# Designing an antibody Fv against ThiS

The target is the thiamine biosynthesis protein ThiS from Corynebacterium.

Target sequence: MDIYINDIPTAIESPQLTDIISNHCNGIRRGIAVAINQRVIPRSQWDTTTVTAGDHLDILTAVQGG

Starting Fv, with heavy chain (HC) and light chain (LC) each numbered sequentially: VH: QVQLQESGPGLVKPSETLSLTCTVSGGSISDILDLWGWIRQPPGKGLEWIGSIYDDGSTYYNPSLKSRVTISVDTSKNQFSLKMNSMTAADTAVYYCARLDLYIDPSLRMITGIYVEYWGQGTLVTVSS VL: QSALTQPPSVSGAPGQRVAISCTGSSANIGAGSSVHWYQQLPRTAPKLLIYGNSFRASGVPDRFSGSQSGTSASLVITGLQPEDEADYFCQSVDSSTGALVFGTGTKVTVL

The predicted pose of the binder on its target:
């Protein structure tokens, strides 16, 4: 199935958000914030969130921690 | 659901070092994506952020406290810790550990905030002779 | 200068509307830092109520709403209930230091 991550067409094997984040952030050791179709997805909701074909994800890496 | 529990001494003598530990359950401090924090509240007063730590050990401190605060993480024990030197009566407070989250502004497509998603139960620390 | 200013207390009868202001500066809310709100019931830890200016945390009734404009933010409670009697804190981030900055707190009393 195909989605968009940061406007880039991306083929995914799993619709589970946590799998998508893990694959996208391979090697990244800092915090991530996510929106799907301009809807903010808090960290507590990642485990229960799935995507559908054509969804637009914004996955941003933190430059701050406080 | 992630749960957080503070542990440590409730009484500390002036000039001594506070050492608190937060134990995480219902989740894991092994994921490189999570941010953890310490916040305190003097009795009957407001909230003060002390500092934060990512799972990889990267730390961020309140500038007003930075000279006497150390935050650390032990992923093998699912714990993170606070050490605060040179305690005084003004440091008497309830100390909370916390899981922090990043806020993305969807219209700007930028991270524009940090907020506290989950709070621990809090532990009262009294500084007294 | 470092804390966000809130009124010390507000009150209302059950069913009424109350509003809690949160006044920041150009260094935090005015720089585009988002505002978050916490509810602290008596003798308990704070709990996330509103994040990202206006999004309700899970389980928060829709009678709670948040907004932001300029250097200020507001929390509105409509249909005030006795269980809403609590302390409320706003929070943002200082753009110059990166520090989390909390409001001075507002006690809501239900008459």

All structures and binding changes here come from a computer model's assessment of each mutant's interface, and none is measured.

## 1. HC Ile32→Ala, Tyr115→Ile and Glu117→Thr

HC Ile32 in CDR-H1 has no stable contact with ThiS. In CDR-H3, Tyr115 grazes the target's Pro42, while Glu117 lies against its Arg43 and Ser44 and hydrogen-bonds to the serine's side chain and backbone.

The predicted effect is strongly negative. The mutant cannot be placed reliably on ThiS. Threonine may be too short to keep the glutamate's hydrogen bonds, though no swap is tested alone.

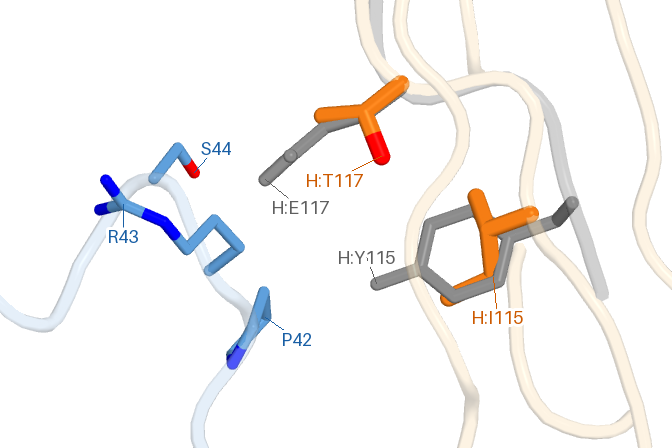
HC Glu117→Thr and Tyr115→Ile, laid onto the parent's pose near ThiS Pro42, Arg43 and Ser44, with old side chains gray, new ones orange and target residues blue. These views use one predicted model apiece and draw its polar contacts as dashes; the description keeps to bonds found in a majority of the models.

## 2. HC Ile32→Glu, Ser58→Trp and Tyr115→Met

HC Ile32 makes no lasting contact, Ser58 in CDR-H2 just reaches ThiS Arg30, and Tyr115 brushes ThiS Pro42.

This mutant underperforms badly in silico. Its binding mode is uncertain, and such light original contacts do not explain the loss. The bulky tryptophan or changes in loop shape could be responsible.

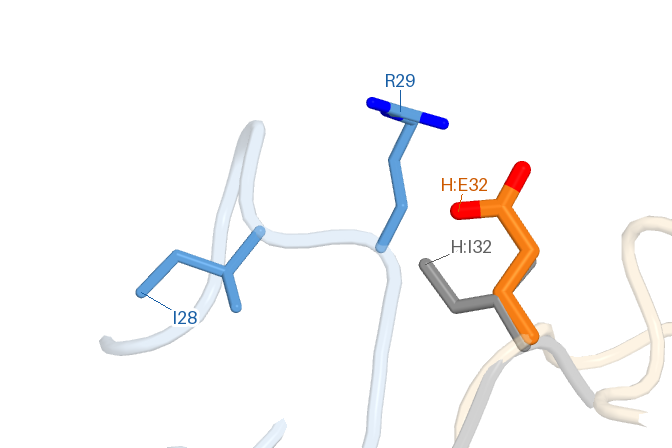
HC Ile32→Glu beside ThiS Ile28 and Arg29.

## 3. HC Tyr60→Asp

HC Tyr60 in CDR-H2 hydrogen-bonds to ThiS Arg30 and rests against the target's C-terminal tail, Gln64, Gly65 and Gly66.

The modelled interface deteriorates sharply. No dependable pose emerges. Glycines expose their backbone to flat rings, and in this setting a small carboxylate probably cannot replace that support.

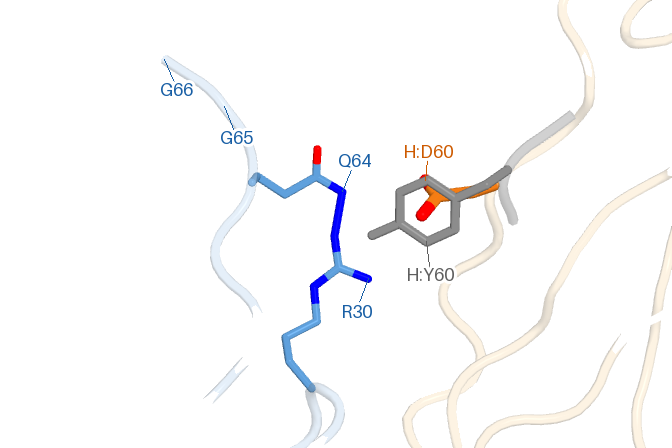
HC Tyr60→Asp with ThiS Arg30 and Gln64 to Gly66.

## 4. HC Leu35→Trp

HC Leu35 in CDR-H1 sits against Gly65 of the ThiS tail.

The mutant is expected to be a much weaker binder. The model settles on no clear complex, perhaps because the indole needs more room than this site offers.

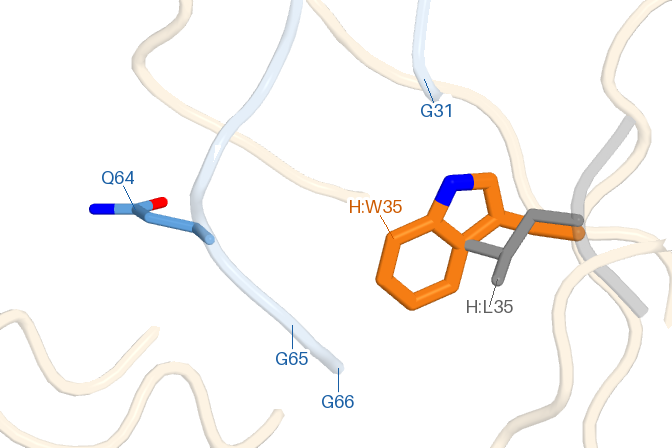
HC Leu35→Trp near ThiS Gly31 and Gln64 to Gly66.

## 5. HC Pro106→Ile

HC Pro106 in CDR-H3 contacts ThiS Gln38 and Val40.

The swap has a large negative predicted effect. How the mutant would dock is unclear. Isoleucine is also nonpolar, so the likelier loss is proline's restraint on the backbone of this long loop.

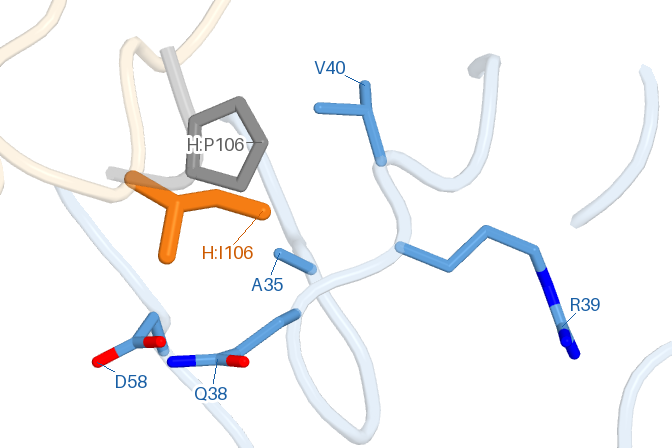
HC Pro106→Ile with ThiS Ala35, Gln38 and Val40.

## 6. HC Tyr118→Asn

HC Tyr118, at the end of CDR-H3, leans on ThiS Ser44.

The mutant underperforms in silico. There is no trustworthy pose to inspect, but asparagine may offer too little surface to cover the serine or brace the base of the loop.

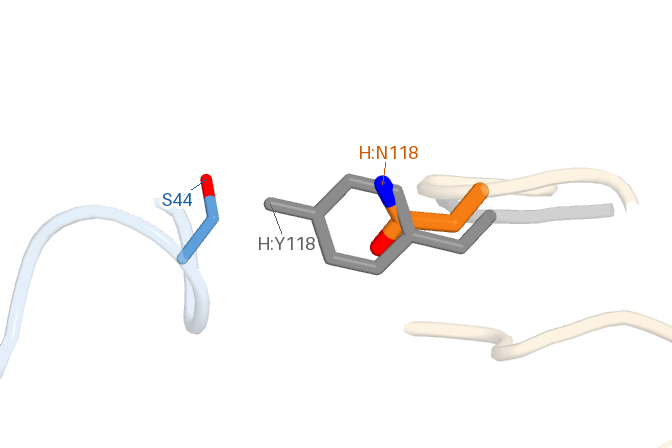
HC Tyr118→Asn beside ThiS Ser44.

## 7. HC Leu102→Tyr

HC Leu102 in CDR-H3 nestles against ThiS Gly31, Ile32 and Ala62.

Here the modelled interface deteriorates greatly. The Fv no longer has a well-defined position on the target. ThiS presents a close, small-residue surface here, which a tyrosine ring probably overfills.

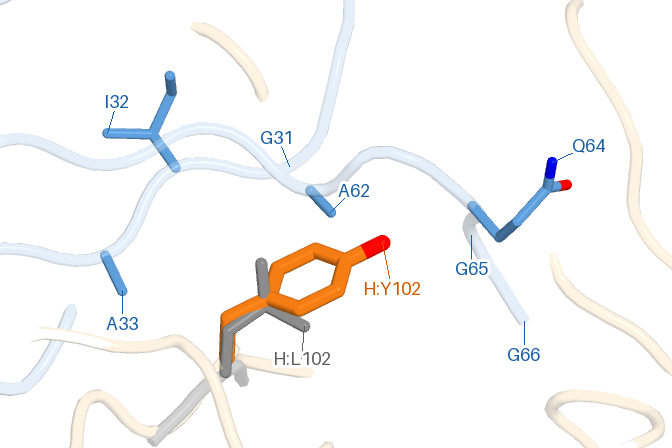
HC Leu102→Tyr among ThiS Gly31, Ile32, Ala33 and Ala62.

## 8. HC Tyr103→Asn

HC Tyr103 in CDR-H3 lies against ThiS Val40.

The predicted effect is neutral, and the swap is not kept. Asn103 only skims the valine. Elsewhere, HC Pro106 reaches ThiS Ala35 and HC Arg109 reaches ThiS Asn6, while HC Leu102 loses ThiS Ala62. The ring seems dispensable, possibly because neighbouring residues also cover the valine.

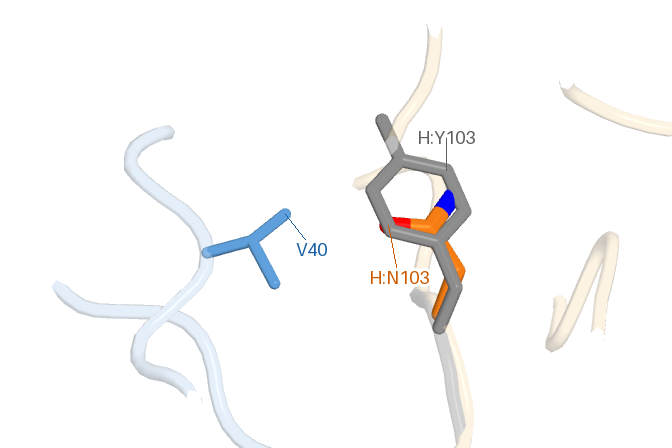
HC Tyr103→Asn beside ThiS Val40.

## 9. HC Leu35→Tyr

This swap also replaces the CDR-H1 leucine that touches ThiS Gly65.

A far weaker binder is expected. As with tryptophan, no convincing complex forms in the model, which suggests that aromatic side chains are too large here.

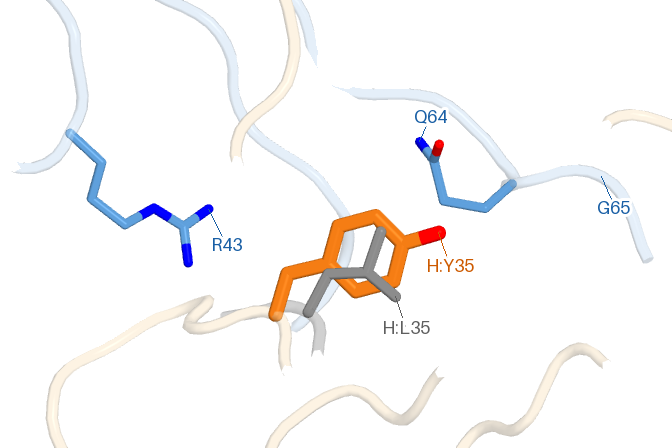
HC Leu35→Tyr near ThiS Arg43, Gln64 and Gly65.

## 10. HC Leu102→Pro

The parent's leucine contacts ThiS Gly31, Ile32 and Ala62.

The mutant performs on a par with the parent sequence in silico and is not carried forward. Pro102 sits against ThiS Gly31 and Ala33. HC Asp56 gains a salt bridge and HC Ser58 a hydrogen bond to ThiS Arg30. Together with the tyrosine result, this suggests that the position accepts compact nonpolar residues.

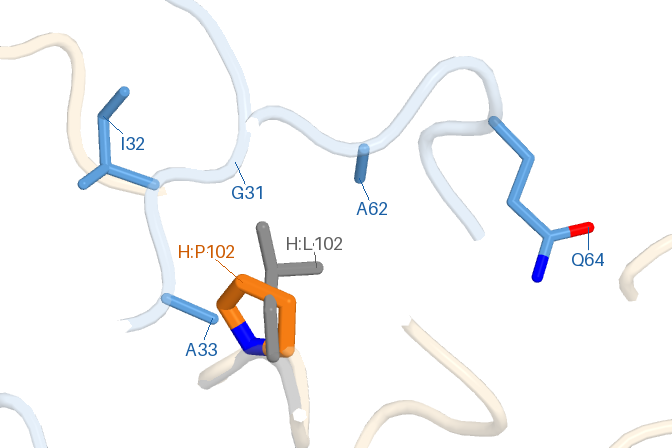
HC Leu102→Pro with ThiS Gly31, Ile32, Ala33 and Ala62.

## 11. HC Ile114→Tyr

HC Ile114 in CDR-H3 supports ThiS Gln64 and Gly65.

The modelled interface deteriorates. Tyr114 contacts ThiS Gly65 and Gly66, but the tail loses HC Leu35, HC Trp49 and its hydrogen bond with HC Ser52. The ring appears to nudge the tail out of its seat, and new contacts with ThiS Arg29 and Arg30 do not compensate.

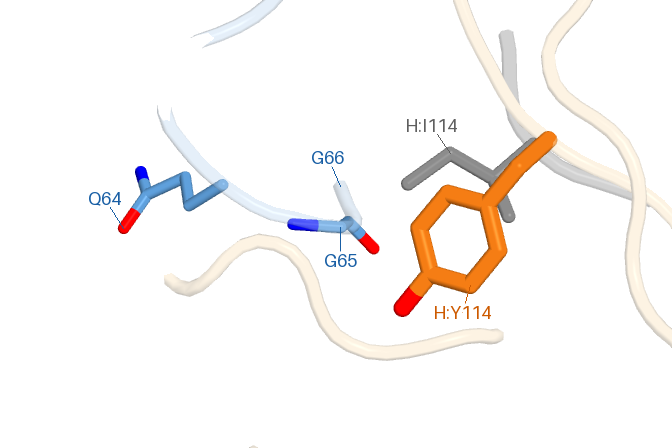
HC Ile114→Tyr with ThiS Gln64, Gly65 and Gly66.

## 12. HC Ile114→Ser

The same isoleucine, next to ThiS Gln64 and Gly65, now becomes small and polar.

The predicted effect is negative. Ser114 scarcely reaches ThiS Gly66, which leaves HC Tyr60 and meets LC Val93 and Leu100. Both a larger and a smaller residue rearrange the tail's contacts, so isoleucine's medium-sized nonpolar shape probably suits this pose.

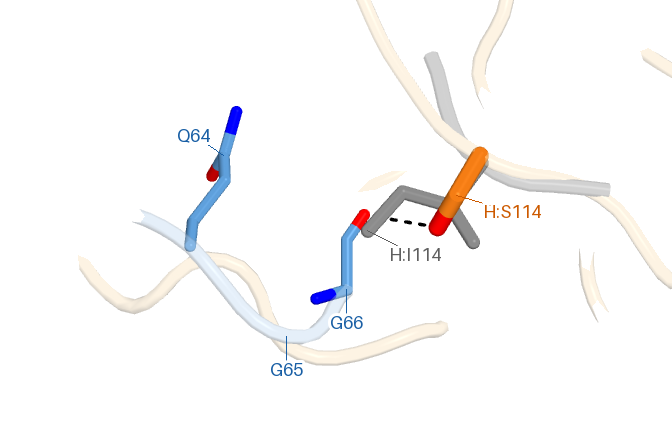
HC Ile114→Ser with ThiS Gln64, Gly65 and Gly66.

## 13. HC Tyr60→Phe

HC Tyr60 touches ThiS Gln64 to Gly66 and hydrogen-bonds to ThiS Arg30. The swap removes only its hydroxyl.

The mutant outperforms in silico and becomes the parent sequence. Phe60 keeps the tail contacts without the hydrogen bond, and HC Asp31 gains one to ThiS Ser22. Given the earlier aspartate result, the ring seems to be what matters in this pose, though the contacts do not clearly explain the gain.

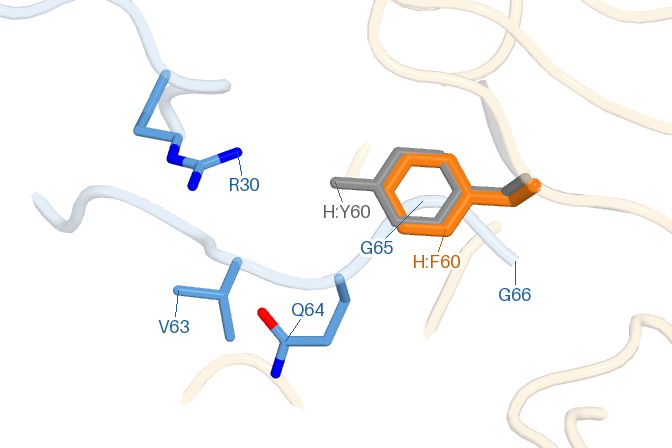
HC Tyr60→Phe with ThiS Arg30 and Val63 to Gly66.

## 14. HC Ile104→Met

HC Ile104 in CDR-H3 covers a nonpolar patch formed by ThiS Ala33, Ala35, Val40 and Leu60.

The modelled interface improves, and Met104 joins Phe60 in the parent sequence. The methionine keeps the target's Ala33, Ala35 and Leu60, gives up Val40, and reaches Val34 and Asp58. Its longer, unbranched side chain probably lies more closely along these strands.

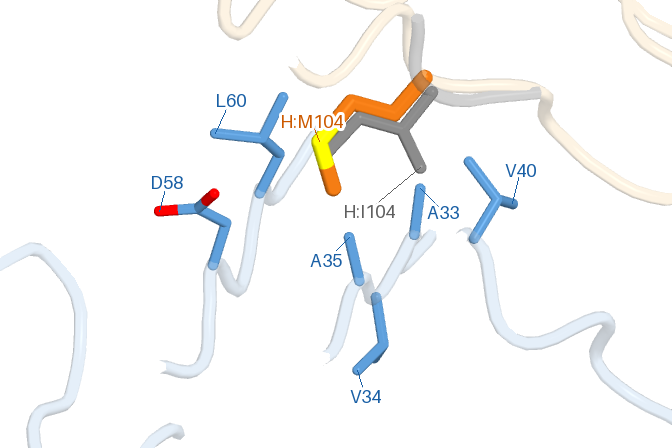
HC Ile104→Met with ThiS Ala33, Val34, Ala35, Val40, Asp58 and Leu60.

## 15. HC Leu33→Gln, Phe60→Asp and Met110→Glu

HC Leu33 in CDR-H1 rests on ThiS Arg29 and Arg30, and HC Phe60 on the tail. HC Met110 in CDR-H3 makes glancing contact with ThiS Leu60.

This mutant is expected to be a stronger binder, and all three swaps enter the parent sequence. The pose shifts. Gln33 contacts the target's Gly31, Ile32 and Trp46, hydrogen-bonds to the Ile32 backbone, and bonds through its own backbone to Arg43. Asp60 leaves the tail for a salt bridge with ThiS Arg30, while Glu110 stays peripheral. HC Tyr54, Asp55 and Asp56 gain contacts along the target's Ile28 to Arg30 loop, and HC Asp34 loses its salt bridge with ThiS Arg43.

Aspartate at HC position 60 was strongly unfavorable alone in the starting Fv, so its value probably depends on the new surroundings and pose. No single swap can be credited with the gain.

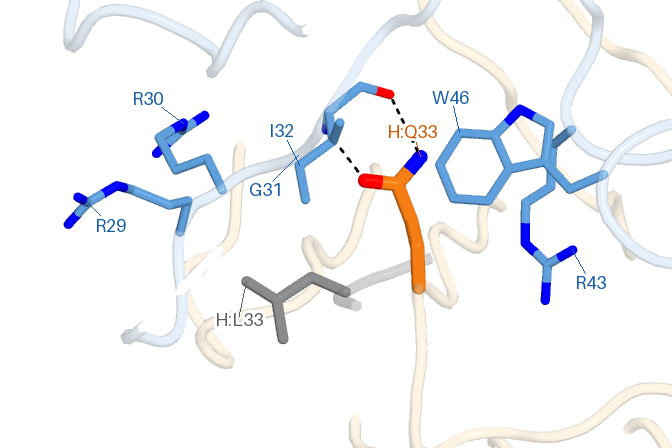
HC Leu33→Gln with ThiS Arg29 to Ile32, Arg43 and Trp46.

## 16. HC Leu35→Lys

In the shifted pose, HC Leu35 only brushes ThiS Arg30 and Gly31.

The predicted effect is heavily negative. Lys35 hydrogen-bonds to the backbone of ThiS Gly66, but HC Gln33 loses ThiS Gly31 and its bond to ThiS Arg43, and HC Asp55 loses its backbone bond to ThiS Arg30. Like the aromatics, lysine may reach too far for this site, and it also brings positive charge near target arginines.

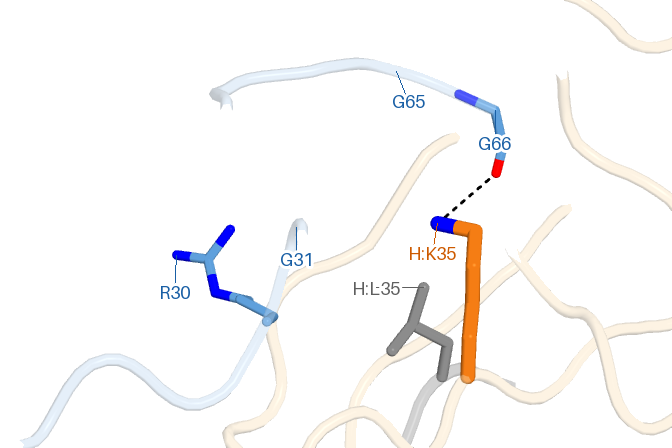
HC Leu35→Lys with ThiS Arg30, Gly31, Gly65 and Gly66.

## 17. LC Asn53→Ser

LC Asn53 in CDR-L2 has no consistent contact with ThiS.

The modelled interface is essentially unchanged, and the parent sequence stands. Ser53 does not engage the target either, which probably explains the lack of effect.

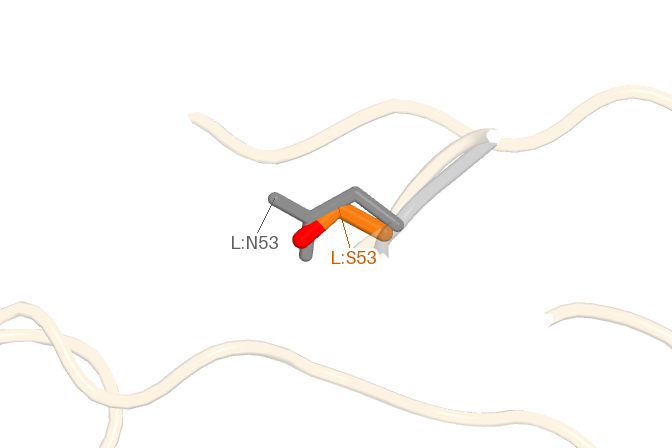
LC Asn53→Ser, with no ThiS residue close enough to be drawn.

## The resulting Fv

The best design is mutant 15: VH: QVQLQESGPGLVKPSETLSLTCTVSGGSISDIQDLWGWIRQPPGKGLEWIGSIYDDGSTDYNPSLKSRVTISVDTSKNQFSLKMNSMTAADTAVYYCARLDLYMDPSLREITGIYVEYWGQGTLVTVSS VL: QSALTQPPSVSGAPGQRVAISCTGSSANIGAGSSVHWYQQLPRTAPKLLIYGNSFRASGVPDRFSGSQSGTSASLVITGLQPEDEADYFCQSVDSSTGALVFGTGTKVTVL

It differs from the start by HC Leu33→Gln, Tyr60→Asp, Ile104→Met and Met110→Glu. It is expected to be a much stronger binder than the starting Fv, and its interface is modelled with confidence.

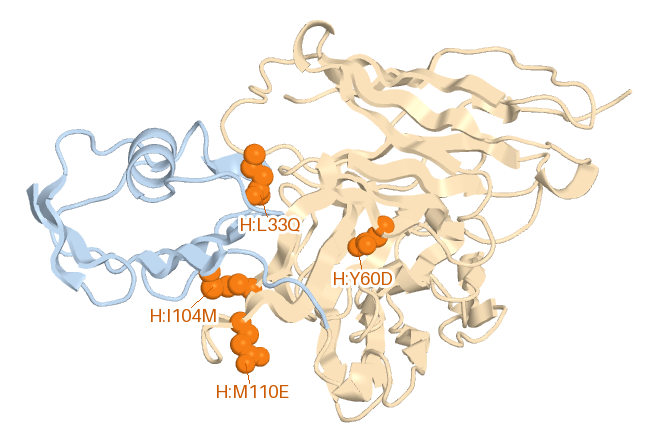
The final complex, with ThiS pale blue, the Fv pale orange and side chains that differ from the start as orange spheres.

## What the predictions favor against ThiS

The predictions favor nonpolar CDR-H3 side chains over the target's Ala33, Val34, Ala35 and Leu60, supplied by HC Met104 and Ile111. They also favor a compact residue at HC 102 beside ThiS Gly31, and proline at HC 106 beside ThiS Gln38 and Val40.

Polar contacts surround this core. HC Arg109 pairs with ThiS Asp7 and Asp58, HC Asp101 hydrogen-bonds to the ThiS Arg43 backbone, and HC Glu117 and Tyr118 hold ThiS Ser44. The target's Arg29 and Arg30 are met by backbone hydrogen bonds from HC Asp56 and Asp55, with HC Ser58 and Asp60 also binding Arg30. HC Gln33 offers an amide to the ThiS Ile32 backbone.

HC 60 depends on context: a ring is preferred while the Fv holds the ThiS tail, and aspartate works in the shifted pose, as part of a combination. While the tail is held, isoleucine is also preferred at HC 114. HC 103 and LC 53 tolerate the swaps tried. The predictions argue against aromatics or lysine at HC 35, tyrosine at HC 102, isoleucine at HC 106 and asparagine at HC 118.